The binder covers a patch of the DUF3109 family protein from Sandaracinus amylolyticus that is built mostly from loops and a short stretch of strand. Acidic and basic side chains are scattered across it, with a few hydrophobic ones among them. The binder, a 68-residue minibinder with three helices, meets it mainly through helix 1 and the loop that follows.

Target sequence: MKKALPVVNGDAARFECVWPGCGGACCKDSRPPVSEGEAARIAEAIPRVVARLRPAARRVVERGAWVTKRMKHGRPMLAIADAYCVFYAEGCALHVLGASEGDKNKYKPATCITFPLDRDDHDRWYVRQHGVENEQWTELACLDPGASSNRAVDSLREEIAFAERVEAGLETWRRPNGR

Starting binder: QELTEVERLVKIADRRMRRYEQFSMNPREREIIAELAERLKELAPDDPRVIKILAEYEDFLADLEEDQ

In silico complex, binder last:
């Protein structure tokens, strides 16, 4: 029997995704890092999403500048246009495309797949929330603990399962070399 | 003891900068990063790890200005 992935505050945290009601707020000021494999898969998606992107983001994507040249954390990052990830179109266009093909995660970077899960100061998985790790999520209603009565371990079951695959050494094409 | 504290604070600063760069909608996290940088300058300004992380912090600030 497989041991469940520990999530430090998973029983106490309350969470529920409220998109599209939030307008895709989690894409604001978001530069997800991408592996080479993730970037290649996103490149395949571009012809099918570019027409719905915001004008400034479309220009960035069409000139091939949708991946930054900076090598933060051993990986390039997706670019921003007008304060949102370039693939934002009232939500994540990569998510919408993948969902239309039967796999909402097919084109998304790993960090967007696991959101709001992340690693804390001690490299443990936790749920990002307003007031956790001194974080203030005033623009993301879904990260307010009072916004849902659902336990995060229940509402984030798929995200936790993905993180379990990562911890098991699967999904290596999504990770920087040597990680 | 001092070496252990330096290593811990450098790791925290690095992780928090990565998180903020990825999701830069959390103004309190930016303030915490600045506080860590100041504490590291006071604690061990000549430590190579501190010199390195403070250089990364300056790049982090420059990237934030670019996004303005």
């Amino acid at each position: 029997m497989k041991k469940a992935l520990p999530v430090v505050n998973g029983d106490a945290a309350r969470f529920e995704c409220v998109w599209p009601g939030c307008g895709g707020a989690c894409c604001k000021d978001s530069r997800p890092p991408v592996s080479e494999g993730e970037a290649a898969r996103i490149a395949e998606a571009i012809p099918r999403v570019v027409a719905r992107l915001r004008p400034a983001a479309r220009r960035v994507v069409e000139r091939g500048a949708w991946v930054t040249k900076r090598m933060k954390h051993g990986r390039p990052m997706l670019a921003i246009a007008d304060a949102y990830c370039v693939f934002y179109a009232e939500g994540c266009a990569l998510h919408v495309l993948g969902a239309s093909e039967g796999d909402k995660n097919k084109y998304k970077p790993a960090t967007c797949i696991t959101f709001p899960l992340d690693r804390d100061d001690h490299d443990r998985w936790y749920v990002r929330q307003h007031g956790v790790e001194n974080e203030q999520w005033t623009e993301l209603a879904c990260l307010d603990p009072g916004a849902s009565s659902n336990r995060a371990v229940d509402s984030l079951r798929e995200e936790i399962a993905f993180a379990e695959r990562v911890e098991a050494g699967l999904e290596t094409w999504r990770r920087p070399n040597g990680r | 003891q001092e070496l252990t504290e330096v290593e811990r604070l450098v790791k925290i600063a690095d992780r928090r900068m990565r998180r903020y760069e990825q999701f830069s909608m959390n103004p309190r996290e930016r303030e915490i990063i600045a506080e860590l940088a100041e504490r590291l300058k006071e604690l061990a300004p000549d430590d190579p790890r501190v010199i390195k992380i403070l250089a990364e912090y300056e790049d982090f600030l420059a990237d934030l200005e670019e996004d303005q």

Nothing here is measured: the structures and the effects on binding all come from prediction. Each variant is built on, and compared with, the best design so far, called the template.

## Variant 1: R19K

Within the binder, R19K leaves the predicted affinity essentially unchanged. In helix 1, R19 packs on the target's D118 and R128, hydrogen-bonds to its Y126 and the backbone of R119, and forms a salt bridge with its E135. Lysine reproduces all of this, suggesting that either long, positive side chain will serve. The template keeps arginine.

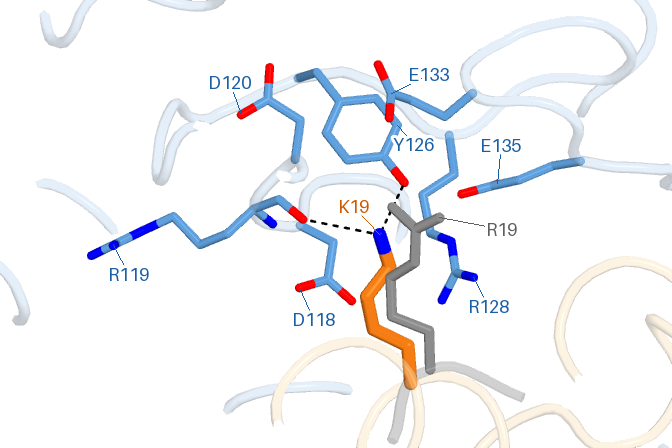
R19K beside target D118, R119, Y126, R128 and E135, with the old side chain gray, the new one orange and target residues blue. In every panel, a dashed line is a polar contact in that particular model; only those that persist from model to model count as bonds in the text.

## Variant 2: N26D

The modelled interface with N26D is likely worse than the template's. N26, in the binder's loop, packs on target E135 and hydrogen-bonds to the backbone of Q136. The variant has no reliable docked position, so its contacts cannot be read. Plausibly, aspartate suffers from lacking a hydrogen-bond donor and bringing negative charge next to a glutamate.

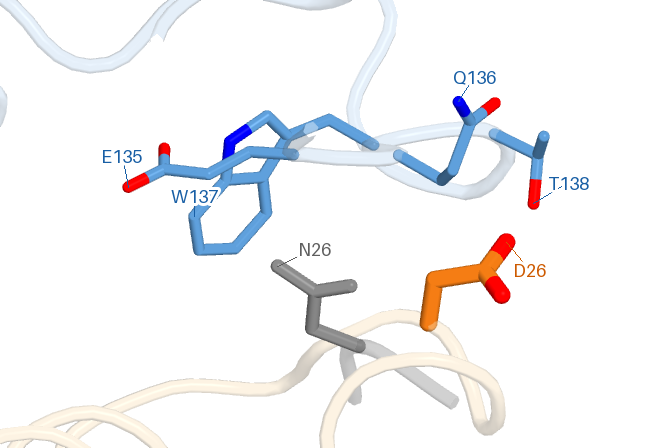
N26D with target E135, Q136 and W137.

## Variant 3: Q22T

The thing to know about Q22T is that it is predicted to strengthen the interaction. At the end of helix 1, threonine keeps the backbone hydrogen bond to target R31 and the packing on P33, giving up only T111. Nearby, binder E21 gains target R70 and M77, while binder R19 trades E135 for a salt bridge with D118 and leaves the like-charged R128. The shorter side chain may let its neighbours settle better. Q22T enters the template.

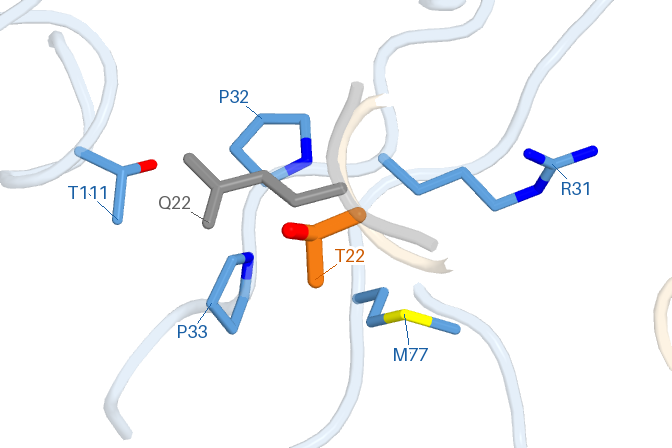
Q22T with target R31, P33, M77 and T111.

## Variant 4: E21Q

The E21Q variant is expected to bind the target worse. E21, in helix 1, forms salt bridges with target R70 and K72 and packs on K72 and M77. Glutamine exchanges all that for a hydrogen bond to target H73. The two side chains are nearly the same size, so the charge is probably what matters.

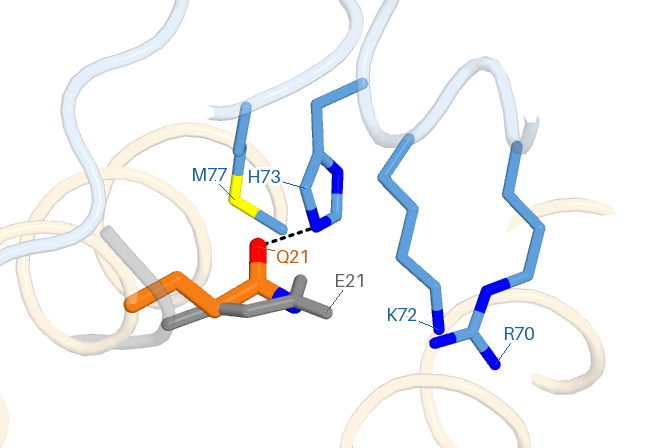
E21Q with target R70, K72, H73 and M77.

## Variant 5: R15L and R19E

Together, R15L and R19E sharply decrease the predicted affinity. Both arginines project from helix 1 toward acidic target residues, R15 pairing with D123 and R19 with D118. Leucine loses its salt bridge and only grazes target R175. Glutamate finds target R174, but sits near the like-charged D118 and loses the hydrogen bonds to R119 and Y126. Stripping positive charge from this face is the likely problem, though the blame cannot be divided between the mutations.

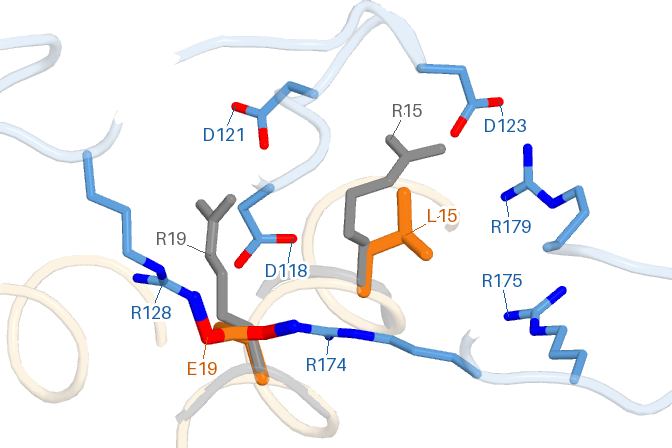
R15L and R19E with target D118, D121, D123, R174 and R175.

## Variant 6: R16A

With R16A, the computed interface is likely poorer than the template's. R16, also in helix 1, forms a salt bridge with target D121, whereas alanine makes no consistent contact. The binder shifts, its I12 leaving D121 and its R15 leaving D123 for E133. This arginine seems to help hold the helix in register.

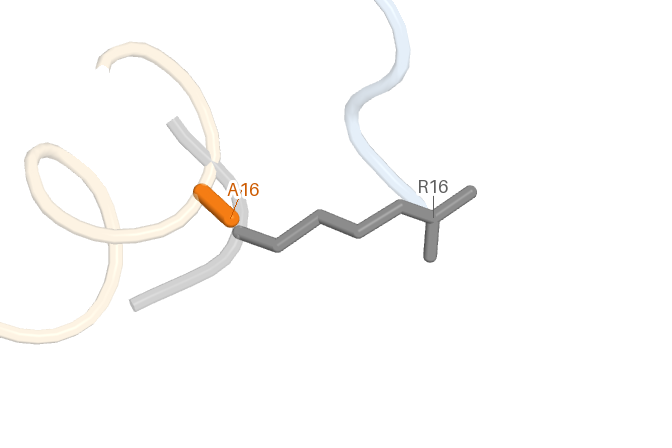
R16A, with the old binder laid onto the new pose and no target residue near enough to draw.

## Variant 7: F23L

F23L weakens the modelled interaction. From the binder's loop, F23 nestles among target C26, S30, F115, R128, W137 and L140. Leucine reaches only S30 and W137, and binder E21 and R19 each lose a salt bridge. Hydrophobicity alone appears insufficient, and the pocket probably suits the size and flat shape of a phenyl ring.

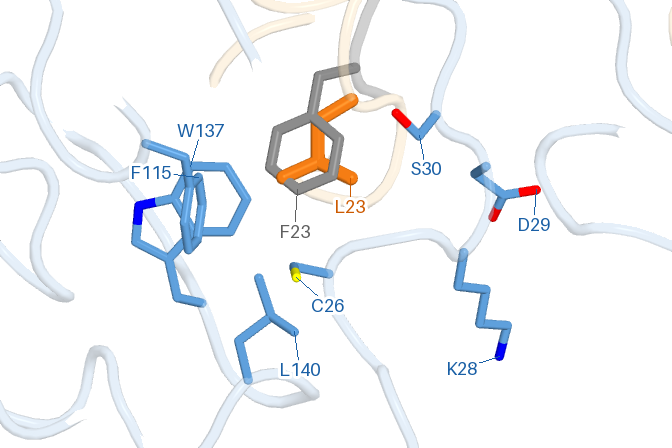
F23L with target C26, S30, F115, W137 and L140.

## Variant 8: R19H

The R19H variant is predicted to bind far worse. In the template, arginine links helix 1 to target D118, R119 and Y126; with histidine, the binder cannot be placed with confidence. Histidine is shorter and mostly neutral, so it presumably lacks the reach and charge that lysine preserved.

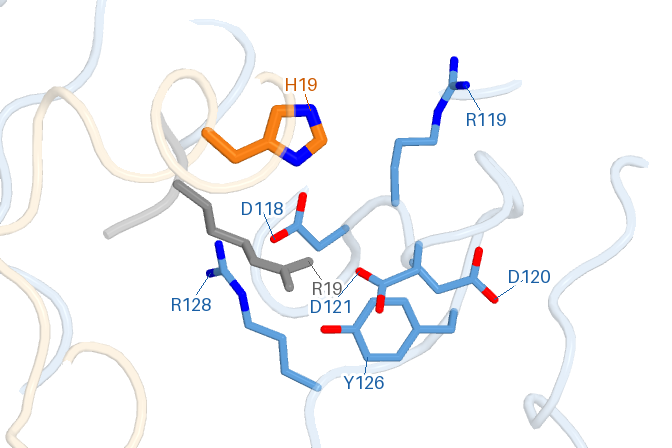
R19H laid onto the template's pose, with target D118, R119, Y126 and R128.

## Variant 9: R18D

Reversing a charge in helix 1 with R18D increases the predicted affinity. Aspartate keeps arginine's hydrogen bond to target H73 but no longer packs on it, and binder E21 adds a backbone hydrogen bond to target R31. The direct contacts explain little. An acid may simply be more comfortable beside the basic loop carrying target R70 and K72. R18D joins Q22T in the template.

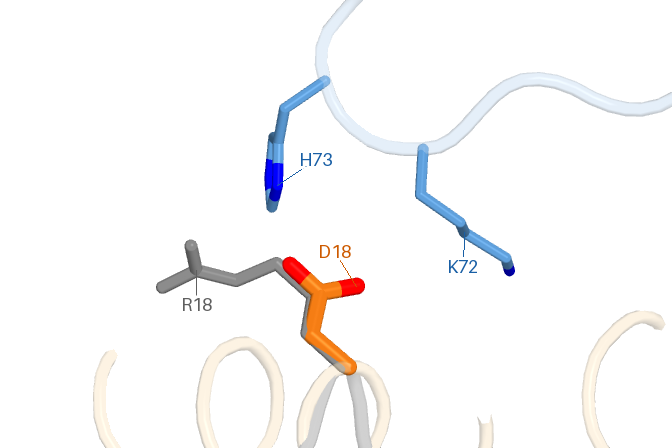
R18D with target K72 and H73.

## Variant 10: P27R

For P27R, the predicted interface is likely worse than the template's. P27 opens helix 2 and packs on target Q136, which arginine hardly touches. Salt bridges appear elsewhere, but binder E21 and T22 both lose their backbone hydrogen bonds to target R31. Proline's rigidity may help hold the preceding segment in shape.

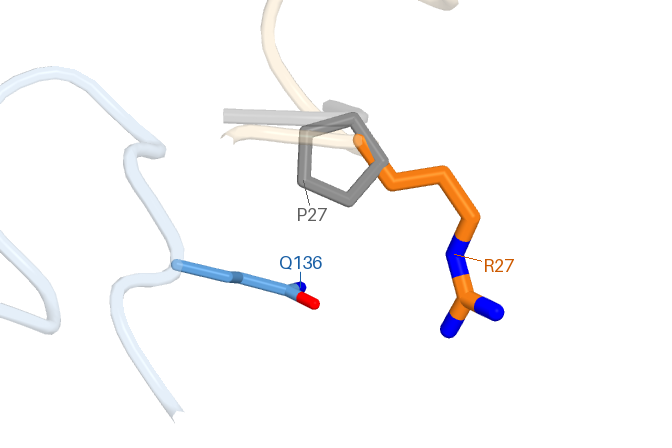
P27R with target Q136.

## Variant 11: E21S

E21S greatly weakens the computed interaction. Serine keeps none of glutamate's contacts with target R31, R70, K72 and M77. The binder shifts, and its T22 also lets go of R31 and M77. Glutamine removed the charge here; serine removes the length as well, which may explain the larger penalty.

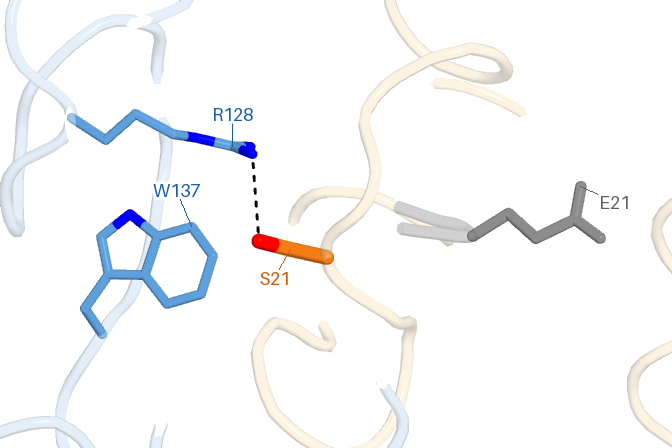
E21S, with the old binder laid onto the new pose, and target R128 and W137.

## Variant 12: R19W

The R19W variant is modelled as a weaker binder. Tryptophan packs on target D118, R119, D120 and R174, but gives up the salt bridge to D118 and the hydrogen bond to the R119 backbone. Broad packing may offset part of the loss, as the penalty is smaller than with histidine, yet a long cation still looks the better match.

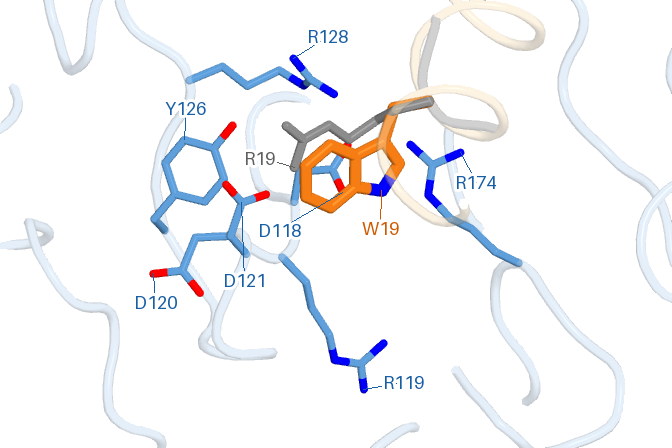
R19W with target D118, R119, D120 and R174.

## Variant 13: M25N

In the binder's loop, M25N decreases the predicted affinity. Methionine stretches across target K28, D29, W137, E139 and L140, while asparagine touches only W137. It is probably too short to span this surface.

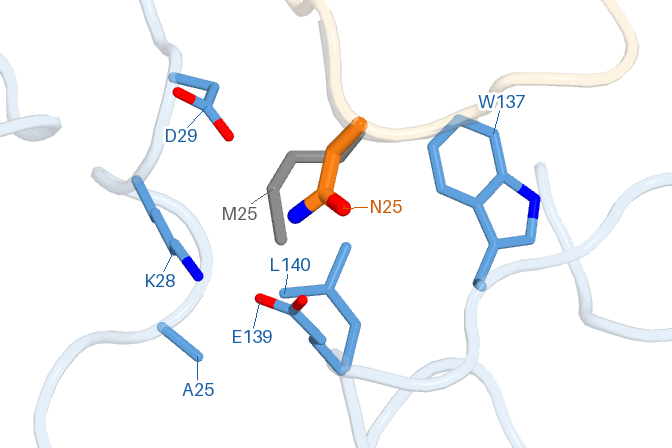
M25N with target K28, D29, W137, E139 and L140.

## Variant 14: F23Y

The modelled interface with F23Y likely falls below the template's. Tyrosine keeps target S30, F115 and W137 and adds T111, but loses C26 and L140. Its hydroxyl finds no hydrogen-bond partner and may displace the ring. Taken with leucine, this suggests a pocket closely fitted to phenylalanine.

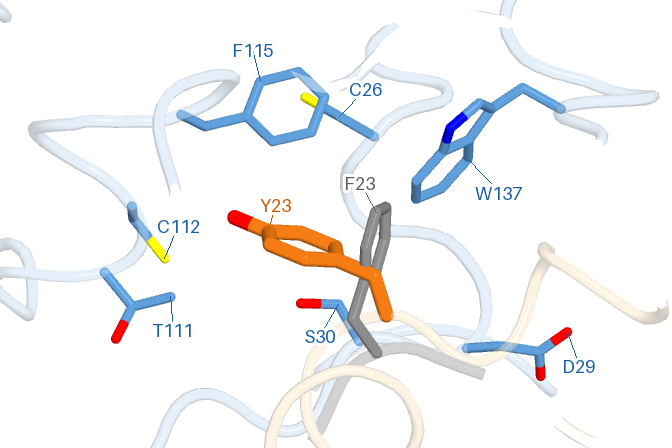
F23Y with target C26, S30, T111, F115 and W137.

## Variant 15: S24V

S24V is predicted to weaken the interaction substantially. S24, in the binder's loop, makes a backbone-to-backbone hydrogen bond with target D29. Valine packs on D29 but loses that bond, and neighbouring binder M25 comes away from target W137. A β-branched side chain may disfavor the backbone shape this loop needs.

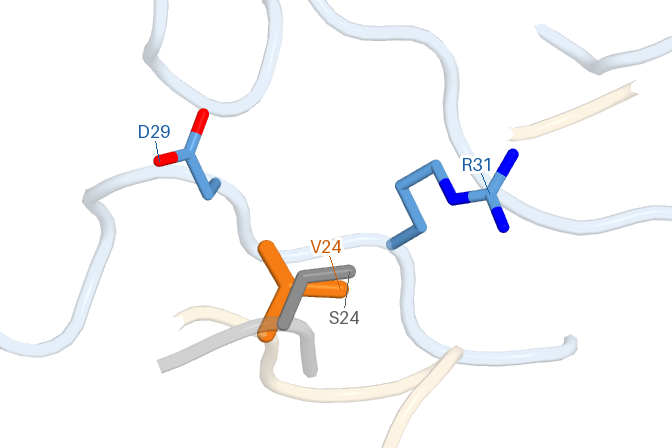
S24V with target D29 and R31.

## Variant 16: S24K

The S24K variant is expected to bind less well. Lysine keeps the backbone bond and packs on target D29, but brings positive charge near target R31, and binder E21 loses its salt bridge to K72. Retaining the backbone bond may be why it costs less than valine. Both results point to a small, neutral residue here.

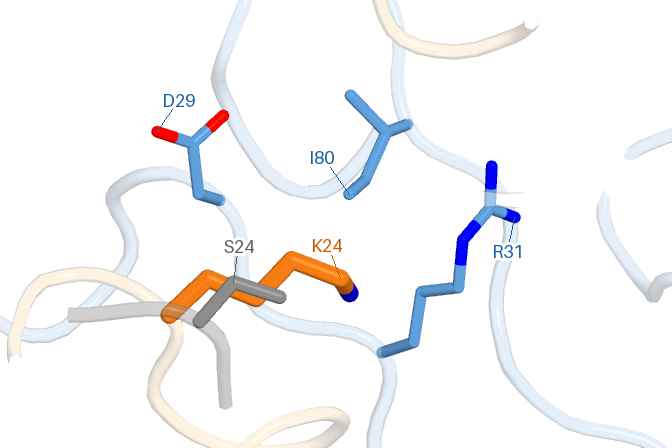
S24K with target D29 and R31.

## Variant 17: M25Q and D67L

Together, M25Q and D67L increase the predicted affinity. In the loop, glutamine drops target D29 and E139 but still packs on K28, W137 and L140, and adds hydrogen bonds to the backbone of target A25 and K28. It seems to have the reach that asparagine lacked. At the end of helix 3, leucine gives up aspartate's salt bridges to target R31 and R70 while still packing on R31. Neither mutation is tested alone, so the gain belongs to the pair, and both are kept.

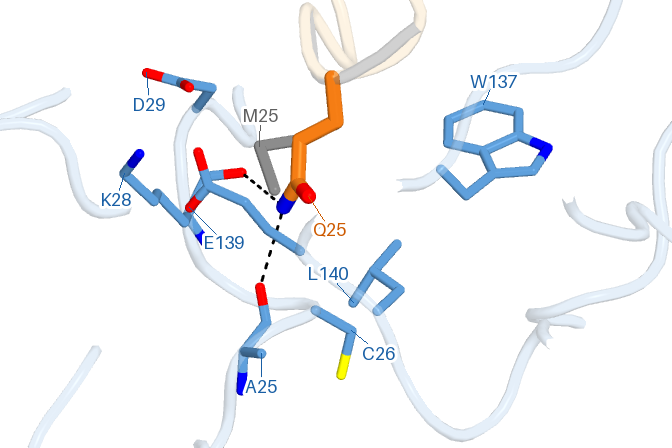
M25Q with target A25, K28, W137 and L140.

## What the target wants

The best design carries R18D, Q22T, M25Q and D67L. It has a confidently modelled interface and is predicted to bind far better than the starting binder.

Final binder: QELTEVERLVKIADRRMDRYETFSQNPREREIIAELAERLKELAPDDPRVIKILAEYEDFLADLEELQ

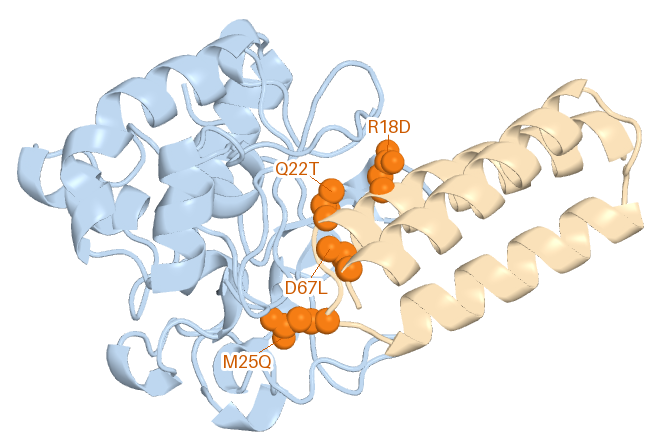
The final complex, with the target pale blue, the binder pale orange and the mutated side chains as orange spheres.

The predictions favor a helix 1 with two differently charged sides. Binder R15, R16 and R19 face the target's acidic D118, D121 and D123, with lysine an acceptable substitute at 19; the contribution of R15 is not tested alone. Binder D18 and E21 face the basic loop around target R70 and K72, and threonine is preferred to glutamine at 22, beside target P33.

In the binder's loop, they favor phenylalanine at 23 against target F115, W137 and L140, and serine at 24, pairing backbones with target D29. Position 25 needs a side chain long enough to span target K28 to L140, and the best design combines glutamine there with leucine at 67. Asparagine at 26 and proline at 27 suit the surface around target Q136.

The changes the predictions disfavor are removing the charge at 16, 19 or 21, altering the ring at 23, enlarging 24, shortening 25, placing an acid at 26 and swapping the proline at 27 for arginine.